# Shaping a minibinder against a DUF234 domain

A tryptophan, with its broad indole ring, was the landmark of this site, a mostly helical surface that mixed aromatic, aliphatic and charged side chains. The target was a DUF234 domain-containing protein from Saprospirales, possibly just one domain of it.

Target sequence: MENVPFGKKKRGSTYRLIDEFSVFYHRFIQPNRKYTPGIWQHLAESQSYKIWAGYAFETLCHKHIHAVKQVLGISAVYTEINSLNVPNSSVQEGFQIDLLIDRKDKAINICEIKFHSGPFLINKGYYEKLIALRQQFIDFTHTRKQVFLTFITNYGIVPNSYSKEIVDAEIDLEQLMEAVV

Starting binder, a helical minibinder of 71 residues: QKSIHEEALKLMEFAIKIMEEHFGGKLSEKLKEKIKKFRKAAKSGDLEETFGYLAVVFFLFMIEERRKEKQ

Folding the sequences together gives this model.
Amino acid sequence: MENVPFGKKKRGSTYRLIDEFSVFYHRFIQPNRKYTPGIWQHLAESQSYKIWAGYAFETLCHKHIHAVKQVLGISAVYTEINSLNVPNSSVQEGFQIDLLIDRKDKAINICEIKFHSGPFLINKGYYEKLIALRQQFIDFTHTRKQVFLTFITNYGIVPNSYSKEIVDAEIDLEQLMEAVV
Amino acid sequence: QKSIHEEALKLMEFAIKIMEEHFGGKLSEKLKEKIKKFRKAAKSGDLEETFGYLAVVFFLFMIEERRKEKQ
């Protein structure tokens, strides 16, 4: 279930997934109709696969929000599920939140959804962007709720001083898929 | 959108055959269950459910393939 972001026309995540699947199909599936060893590794290196998989992973999280809540341990908590896209304006720099879990237990999970070929690295530059993102969200919403920065990734987060400081919760694809099935 | 939907169905069936071959002709019960849900959604013409279960099938295959490689 997807909420319509500020200033954006309604377009469901299904249309993005369909569009990206069509590109993926015509570039990689249609030409490679025979199974060969290593075909999935070859596919994983292509740009069209990465684009499709990114949208598919984001769609998975939204469609199966009950699985996300289960892994977070909040299945029984009342929530409103959104995405947030604040465009650039003359008075403020825009920002985006992939998945917003607004909880009735006085907390909010702002979730970043990342699909990468390996564990996701938070370097200094990205850490600084995450600090700014959290503050932009608080300033925009004026929330008094506790804001948890949550990562949903396919292969986890590289442990380092930045991730240990900024990441309040993380979910990987294996945990998510266990809860979906 | 219907022609893309029909092409996606043909391709997913082809991809399922490739998945079966990769696993030596046997898919896990979990993967079989999700493929059935994909096929049911596809027959009903529900685009959202069809492409939603396409993603589920694919990601479940990825996890099971990685688990098999660890053995």
């Amino acid at each position: 279930m997807e909420n319509v972001p500020f200033g954006k026309k309604k377009r469901g995540s299904t249309y993005r997934l369909i569009d990206e699947f069509s590109v993926f199909y015509h570039r990689f599936i249609q030409p490679n109709r025979k199974y060969t060893p290593g075909i999935w590794q070859h596919l994983a290196e292509s740009q069209s696969y990465k684009i499709w998989a990114g949208y598919a992973f984001e769609t998975l999280c939204h469609k199966h929000i009950h699985a996300v809540k289960q892994v977070l341990g909040i299945s029984a908590v009342y929530t409103e599920i959104n995405s947030l896209n604040v465009p650039n304006s003359s008075v403020q720099e825009g920002f985006q939140i992939d998945l917003l879990i607004d909880r009735k237990d006085k907390a909010i999970n702002i979730c970043e959804i990342k699909f990468h070929s390996g564990p996701f690295l938070i370097n200094k530059g990205y850490y600084e962007k995450l600090i700014a993102l959290r503050q932009q969200f608080i300033d925009f919403t004026h929330t008094r709720k506790q804001v948890f920065l949550t990562f949903i990734t396919n292969y986890g987060i590289v442990p380092n001083s930045y991730s240990k400081e900024i990441v309040d919760a993380e979910i990987d694809l294996e945990q998510l898929m266990e809860a979906v099935v | 959108q219907k022609s893309i939907h029909e092409e996606a169905l043909k391709l997913m069936e082809f991809a399922i055959k490739i998945m079966e071959e990769h696993f030596g002709g046997k898919l896990s019960e979990k993967l079989k269950e999700k493929i059935k849900k994909f096929r049911k959604a596809a027959k009903s013409g529900d685009l959202e459910e069809t492409f939603g279960y396409l993603a589920v099938v694919f990601f479940l295959f990825m996890i099971e393939e990685r688990r098999k490689e660890k053995q």

All structures and binding outcomes here were computed predictions, not measured results. Each variant was made from the working design, the best so far, and compared with it. Changed residues always belong to the binder, and their contact partners to the target.

## Helix 3 and its flanks

The first variant changed Glu48 to Gln in helix 3, where the glutamate lay against target Thr14. It ranked lower. The complex could not be modelled with confidence. Since the two side chains are similar in shape, the negative charge may have mattered.

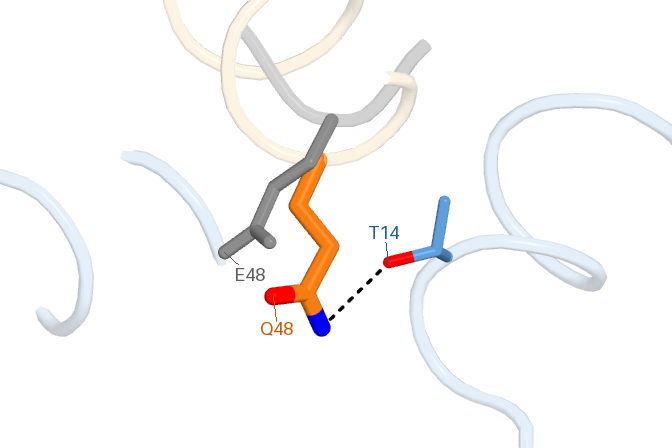
Glu48 to Gln near target Thr14, with the old side chain gray, the new one orange and target residues blue. Here and below, any dashes link polar atoms that lie close in one sampled model; only those that persist from model to model count as bonds in the text.

Further along that helix, Phe58 to His replaced a ring resting on target Trp52. The predicted gain was large, and this became the working design. Histidine kept Trp52, reached Trp40 and Tyr49, and hydrogen-bonded to Tyr49. A ring with polar nitrogens probably suited these aromatics, which offer both flat faces and hydrogen-bonding groups.

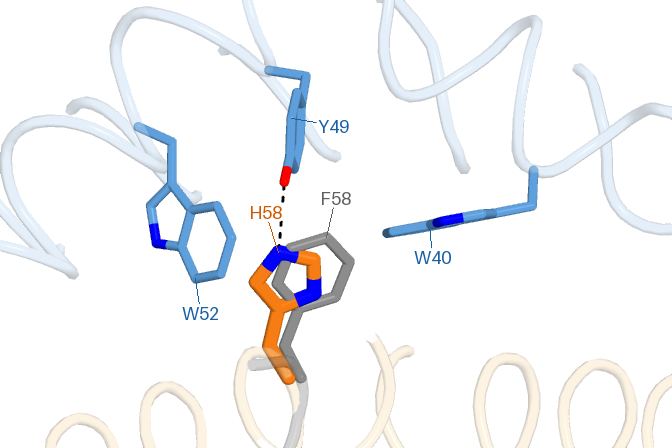
Phe58 to His among target Trp40, Tyr49 and Trp52.

The next variant combined Ala8 to Glu, Phe59 to Met, Ile63 to Met and Arg67 to Asp. Ala8 had grazed target Phe21, while Phe59 occupied a hydrophobic pocket formed by Ala56, Phe57, Leu60, Phe115, Leu173 and Met177. Ile63 touched Leu173, Glu174 and Met177, and Arg67 formed salt bridges with Glu174 and Glu178. The calculation strongly disfavored the set. Glu8 met target Ile18 and Met59 kept the pocket contacts, but Met63 lost Leu173 and Asp67 had no lasting partner. Placing an acid near glutamates plausibly contributed, although no change was isolated.

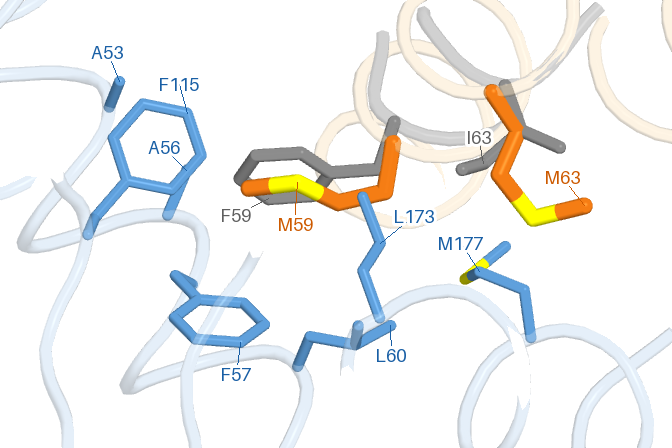
Phe59 to Met and Ile63 to Met beside target Phe57, Leu60, Phe115, Leu173 and Met177.

Glu49 to Tyr altered a helix 3 residue that formed a salt bridge with target Lys63. This ranked far lower. Tyrosine touched Leu60, Lys63 and His64 and hydrogen-bonded to the Lys63 backbone, but the binder shifted and helix 1 lost contacts. The new packing apparently could not repay the lost charge pair and the displacement.

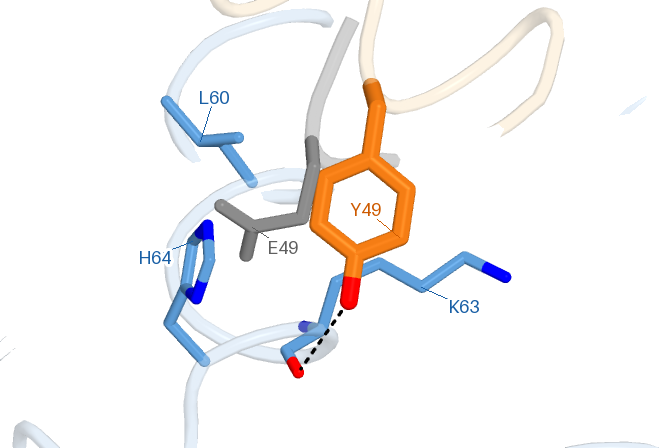
Glu49 to Tyr beside target Leu60, Lys63 and His64, with the old binder overlaid on the new pose.

Phe14 to Leu, Phe51 to Ile, Phe59 to Val and Arg67 to Glu came together. Phe14 had touched target Ile29, Asn32 and Arg33, Phe51 lay on target Ile18 and Phe21, Phe59 filled its pocket, and Arg67 paired with the glutamates. A large predicted loss followed, with no reliable placement of the binder. Smaller hydrophobic side chains and a reversed charge could each have contributed.

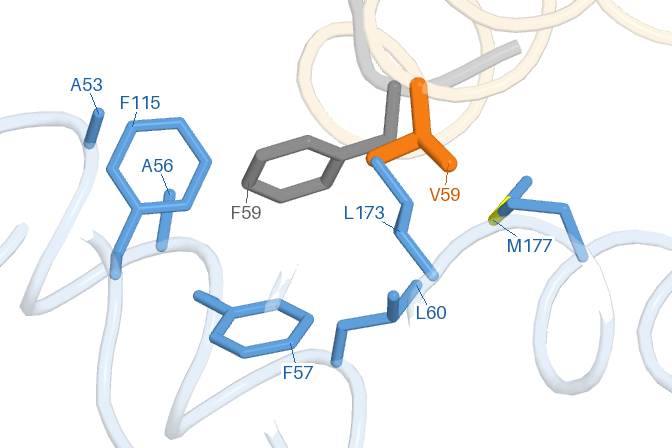
Phe59 to Val near target Phe57, Leu60 and Phe115, with the variant overlaid on the earlier pose.

Another variant made Leu47 to Ile, Glu48 to Met, Leu54 to Met and His58 to Asn. Leu47 had touched target Ile18, Glu48 by now paired with Lys63, Leu54 lay on Phe21 and Trp52, and His58 sat among the aromatics. It ranked much lower. Met54 kept its partners and Asn58 still bonded to Tyr49, but Ile47 lost contact, Met48 gave up the salt bridge and Asn58 missed Trp40. The cost may have been shared among these.

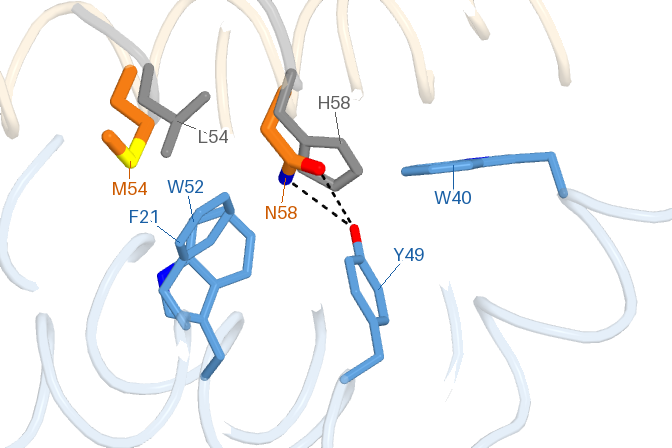
His58 to Asn and Leu54 to Met beside target Phe21, Trp40, Tyr49 and Trp52.

## The face around target Phe21

On helix 1, Glu7 to Ile replaced a residue that only brushed target Phe21, Ser22, Tyr25 and His26. The calculation disfavored it. Isoleucine settled against Tyr25, so the contacts do not explain the loss.

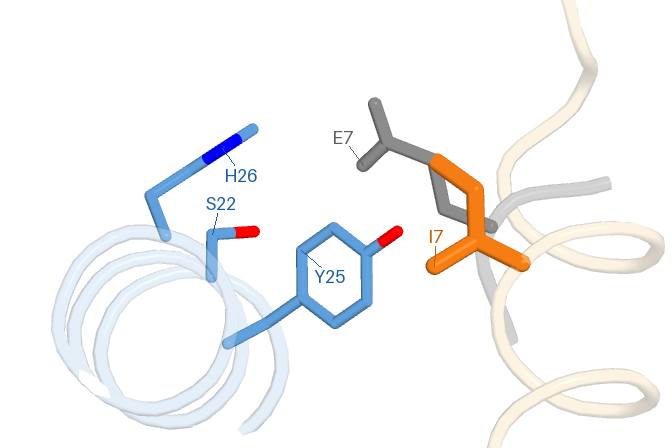
Glu7 to Ile near target Ser22, Tyr25 and His26.

Leu54 to Pro changed the helix 3 residue spanning target Phe21 and Trp52. The result was a large predicted loss. Proline held neither partner, and the binder moved. Lacking a backbone NH, proline probably disturbed the helix as well as removing the packing.

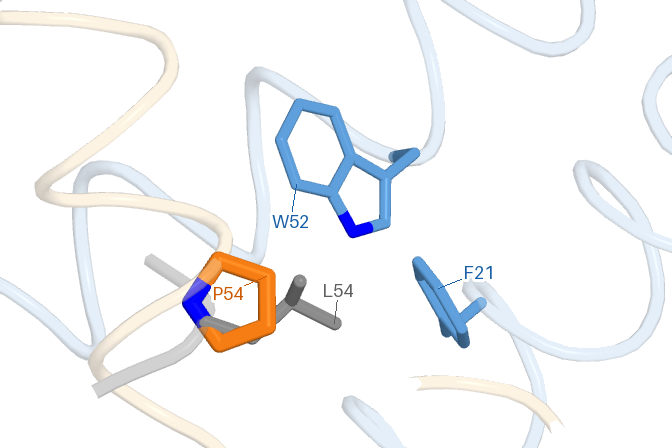
Leu54 to Pro beside target Phe21 and Trp52.

Ile4 to Val, Phe14 to Tyr, Glu49 to Pro and Phe51 to Met were then combined. Ile4 had touched target Ile18, Phe14 the Ile29 to Arg33 region, Glu49 target Lys63, and Phe51 target Ile18 and Phe21. The variant ranked far lower. In a shifted pose, Val4 met Tyr15, Tyr14 hydrogen-bonded to His26 and Gln30, and Met51 reached Leu17, Ala56 and Thr59. Pro49 had no partner, and its helix-breaking tendency was one possible cause.

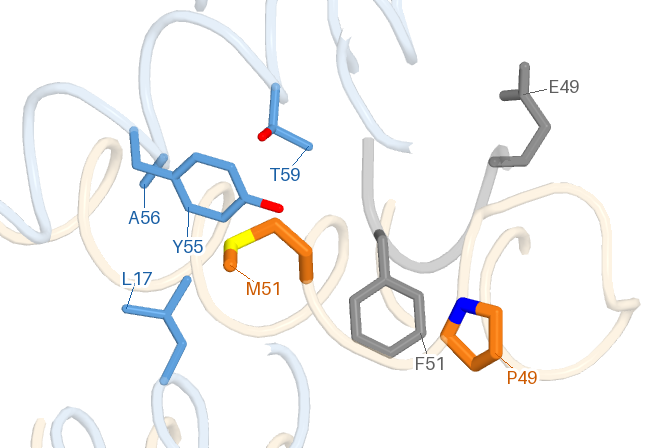
Phe51 to Met and Glu49 to Pro near target Leu17, Tyr55, Ala56 and Thr59, with the old binder overlaid on the new pose.

## The pocket and its rim

Phe59 to Leu, made alone, altered the ring seated among target Phe57, Leu60, Phe115 and their neighbors. It was strongly disfavored by the calculation, and no dependable pose emerged. Hydrophobicity alone seemed insufficient, perhaps because leucine filled the pocket less completely.

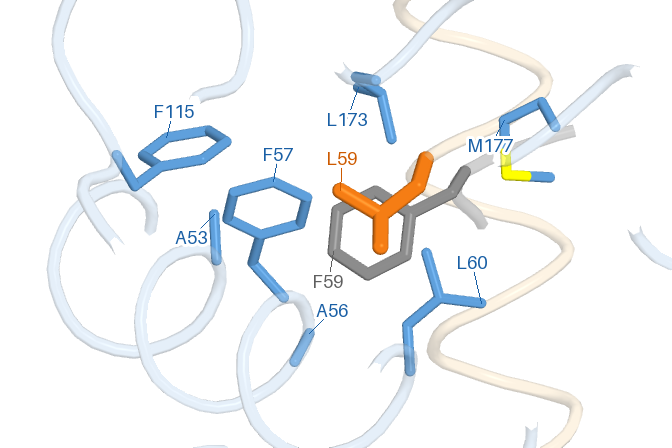
Phe59 to Leu among target Ala56, Phe57, Leu60, Phe115, Leu173 and Met177.

Near the end of helix 3, Arg66 to Ile replaced a side chain lying against target Tyr155. This brought a predicted loss. Isoleucine still touched Tyr155, but contacts elsewhere disappeared, including a hydrogen bond from binder Glu65 to Trp40. A long, positively charged side chain may have suited the aromatic ring better.

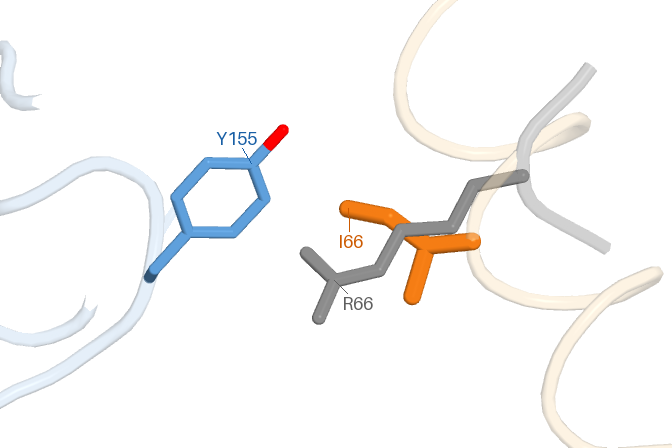
Arg66 to Ile against target Tyr155.

## From target Tyr25 to Trp40

Leu11 to Glu changed a helix 1 residue touching target Phe21, Tyr25 and Ile29. It ranked higher and became the working design. Glutamate retained Tyr25 and formed a salt bridge with Arg33, while binder Met12 took up Phe21 and Met19 reached Trp40. This edge of the site apparently welcomed a polar partner.

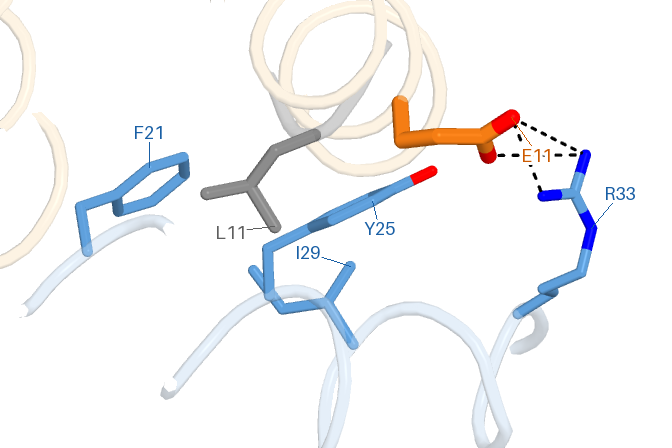
Leu11 to Glu near target Phe21, Tyr25, Ile29 and Arg33.

Glu65 to Leu altered a helix 3 residue resting on target Trp40. The calculation strongly disfavored it. Leucine touched both Tyr35 and Trp40, but the pose shifted, Met19 left Trp40, and binder Lys30 lost its hydrogen bonds to the target backbone. The added hydrophobic contact may have drawn the binder into a poorer overall fit.

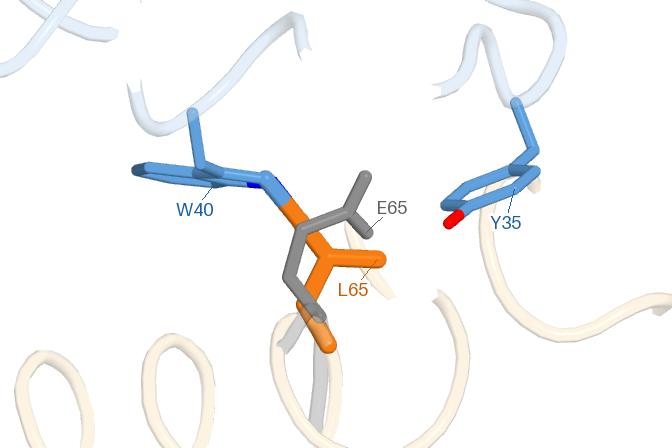
Glu65 to Leu beside target Tyr35 and Trp40, with the old binder overlaid on the new pose.

The following variant carried Phe14 to Asp, Ile18 to Phe, Glu21 to Asn and Lys70 to Arg. Phe14 had touched target Arg33 and binder Ile18 had touched Tyr35, while Glu21 lacked a steady partner and Lys70 paired with Glu174. The set gave a predicted gain and was carried forward. Asp14 hydrogen-bonded to Tyr25, and Phe18 lay against Phe28, Ile29, Asn32 and Ile39. Asn21 only skimmed the target's loop, Arg70 kept the salt bridge, and binder His22 gained Thr36 and Ile39. Helix 1 seemed better matched to the surface, though no single change could be credited.

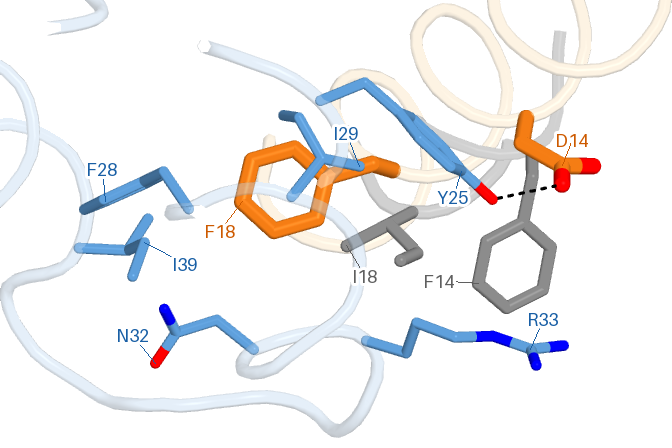
Ile18 to Phe and Phe14 to Asp near target Tyr25, Phe28, Ile29, Asn32 and Ile39, with the old binder overlaid on the new pose.

## Across both contact helices

Glu11 to Asp, Asp14 to Ser, Phe59 to Leu and Glu65 to Leu were made together. Glu11 now hydrogen-bonded to target Ser22 and His26, Asp14 bonded to Tyr25, Phe59 held the pocket and Glu65 touched Trp40. The variant ranked far lower. Asp11 lost Ser22, Ser14 lost its hydrogen bond, and Leu59 reached only Phe57, Leu60 and Leu173, while Leu65 stayed on Trp40. Both leucine changes had been costly alone, so they probably contributed here.

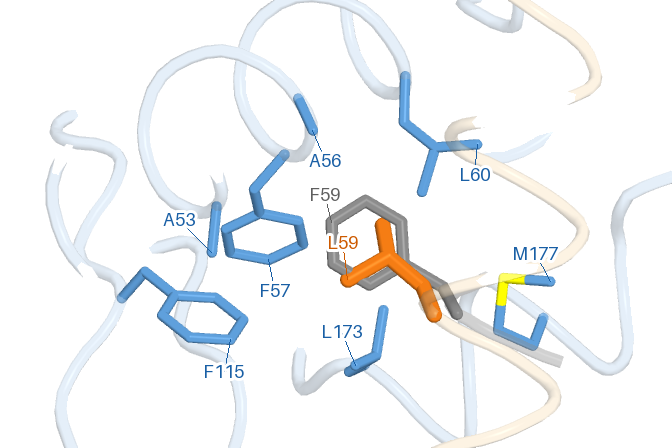
Phe59 to Leu in the pocket lined by target Phe57, Leu60, Phe115 and Leu173.

Thr50 to Ser changed a helix 3 residue with no persistent target contact. The ranking was essentially unchanged, and the working design stayed. Serine likewise found no partner, which likely explained the tolerance, although Met19 lost touch with Trp40.

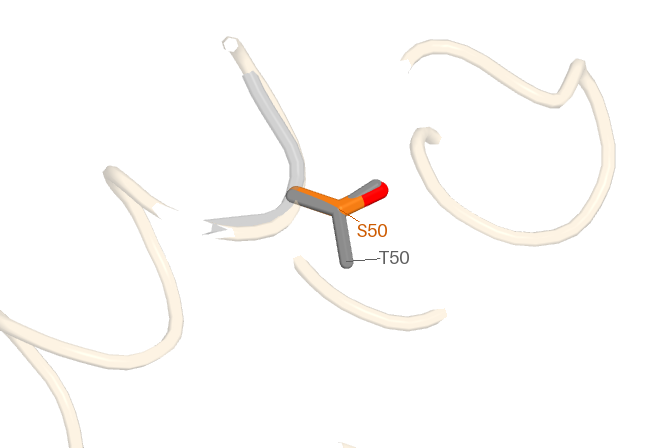
Thr50 to Ser, with no target residue close enough to be drawn.

Glu11 to Met, Gly52 to Ser, His58 to Phe and Glu65 to Asp formed another set. Glu11 had bonded to target Ser22 and His26, Gly52 grazed Lys63, His58 bonded to Tyr49, and Glu65 lay on Trp40. The calculation disfavored the combination. Ser52 gained a hydrogen bond to His64 and Phe58 packed widely, but Met11 and Phe58 lacked the earlier hydrogen bonds, and Asp65 scarcely reached Trp40. This fitted the earlier preference for polar groups at positions 11 and 58.

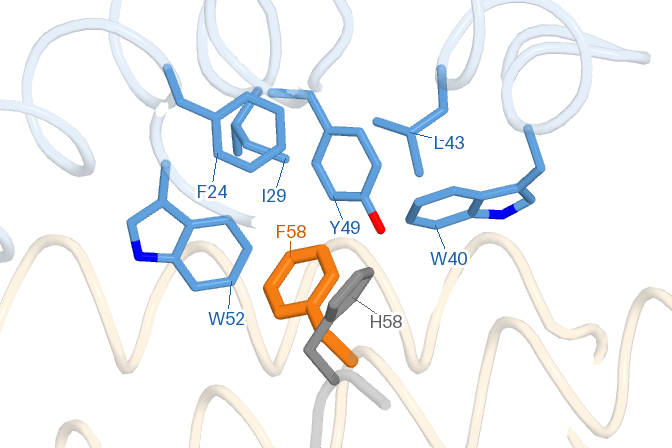
His58 to Phe among target Phe24, Trp40, Tyr49 and Trp52.

Glu11 to Leu was also combined with His22 to Phe, Lys34 to Arg and Leu54 to Val. Glu11 had bonded to target Ser22 and His26, and His22 to the backbone of target Lys34 and Thr36. Binder Lys34, in helix 2, bonded to the Val181 backbone, and Leu54 spanned Phe21 and Trp52. The predicted loss was large. Arg34 bonded to the Val180 backbone instead, while Leu11 kept only Tyr25, Phe22 only Tyr35 and Val54 only Phe21. Lost hydrogen bonds and thinner packing probably both counted.

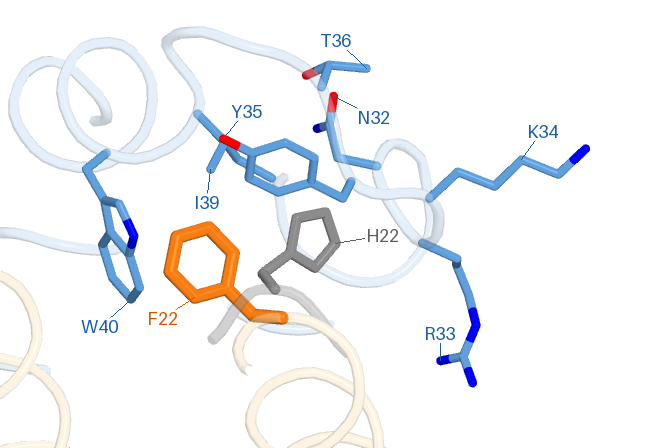
His22 to Phe beside target Lys34, Tyr35, Thr36, Ile39 and Trp40.

## The whole interface

The best design carried Phe58 to His, Leu11 to Glu, Phe14 to Asp, Ile18 to Phe, Glu21 to Asn and Lys70 to Arg. It ranked far higher than the start, with a confidently predicted interface.

Final sequence: QKSIHEEALKEMEDAIKFMENHFGGKLSEKLKEKIKKFRKAAKSGDLEETFGYLAVVHFLFMIEERRKERQ

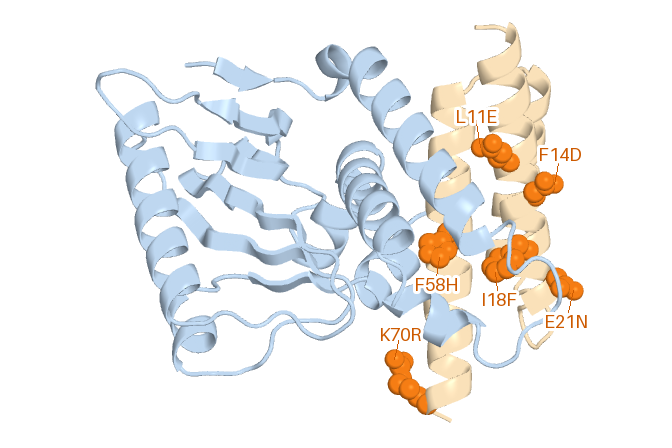
The final complex, with the target pale blue, the binder pale orange and side chains that differ from the start as orange spheres.

On helix 3, the predictions favored Phe59 in the hydrophobic pocket, Leu54 across target Phe21 and Trp52, and a polar ring, His58, beside Tyr49. They also favored acids at binder positions 48 and 49 near target Lys63, Glu65 beside Trp40, and Arg66 on Tyr155. Arginines at 67 and 70 facing the target's glutamates, and Phe51 on its Ile18 and Phe21, were supported only by combined changes.

On helix 1, the predictions favored glutamate at position 11 near target Tyr25. Again with evidence only from combinations, they favored Asp14 bonding to that tyrosine, Phe18 against Phe28 and Ile29, and His22 bonding to the loop backbone. They argued against shrinking Phe59, putting proline into helix 3, and swapping charged residues at positions 7, 49, 65 or 66 for hydrophobic or aromatic ones, even when the replacement made new contacts.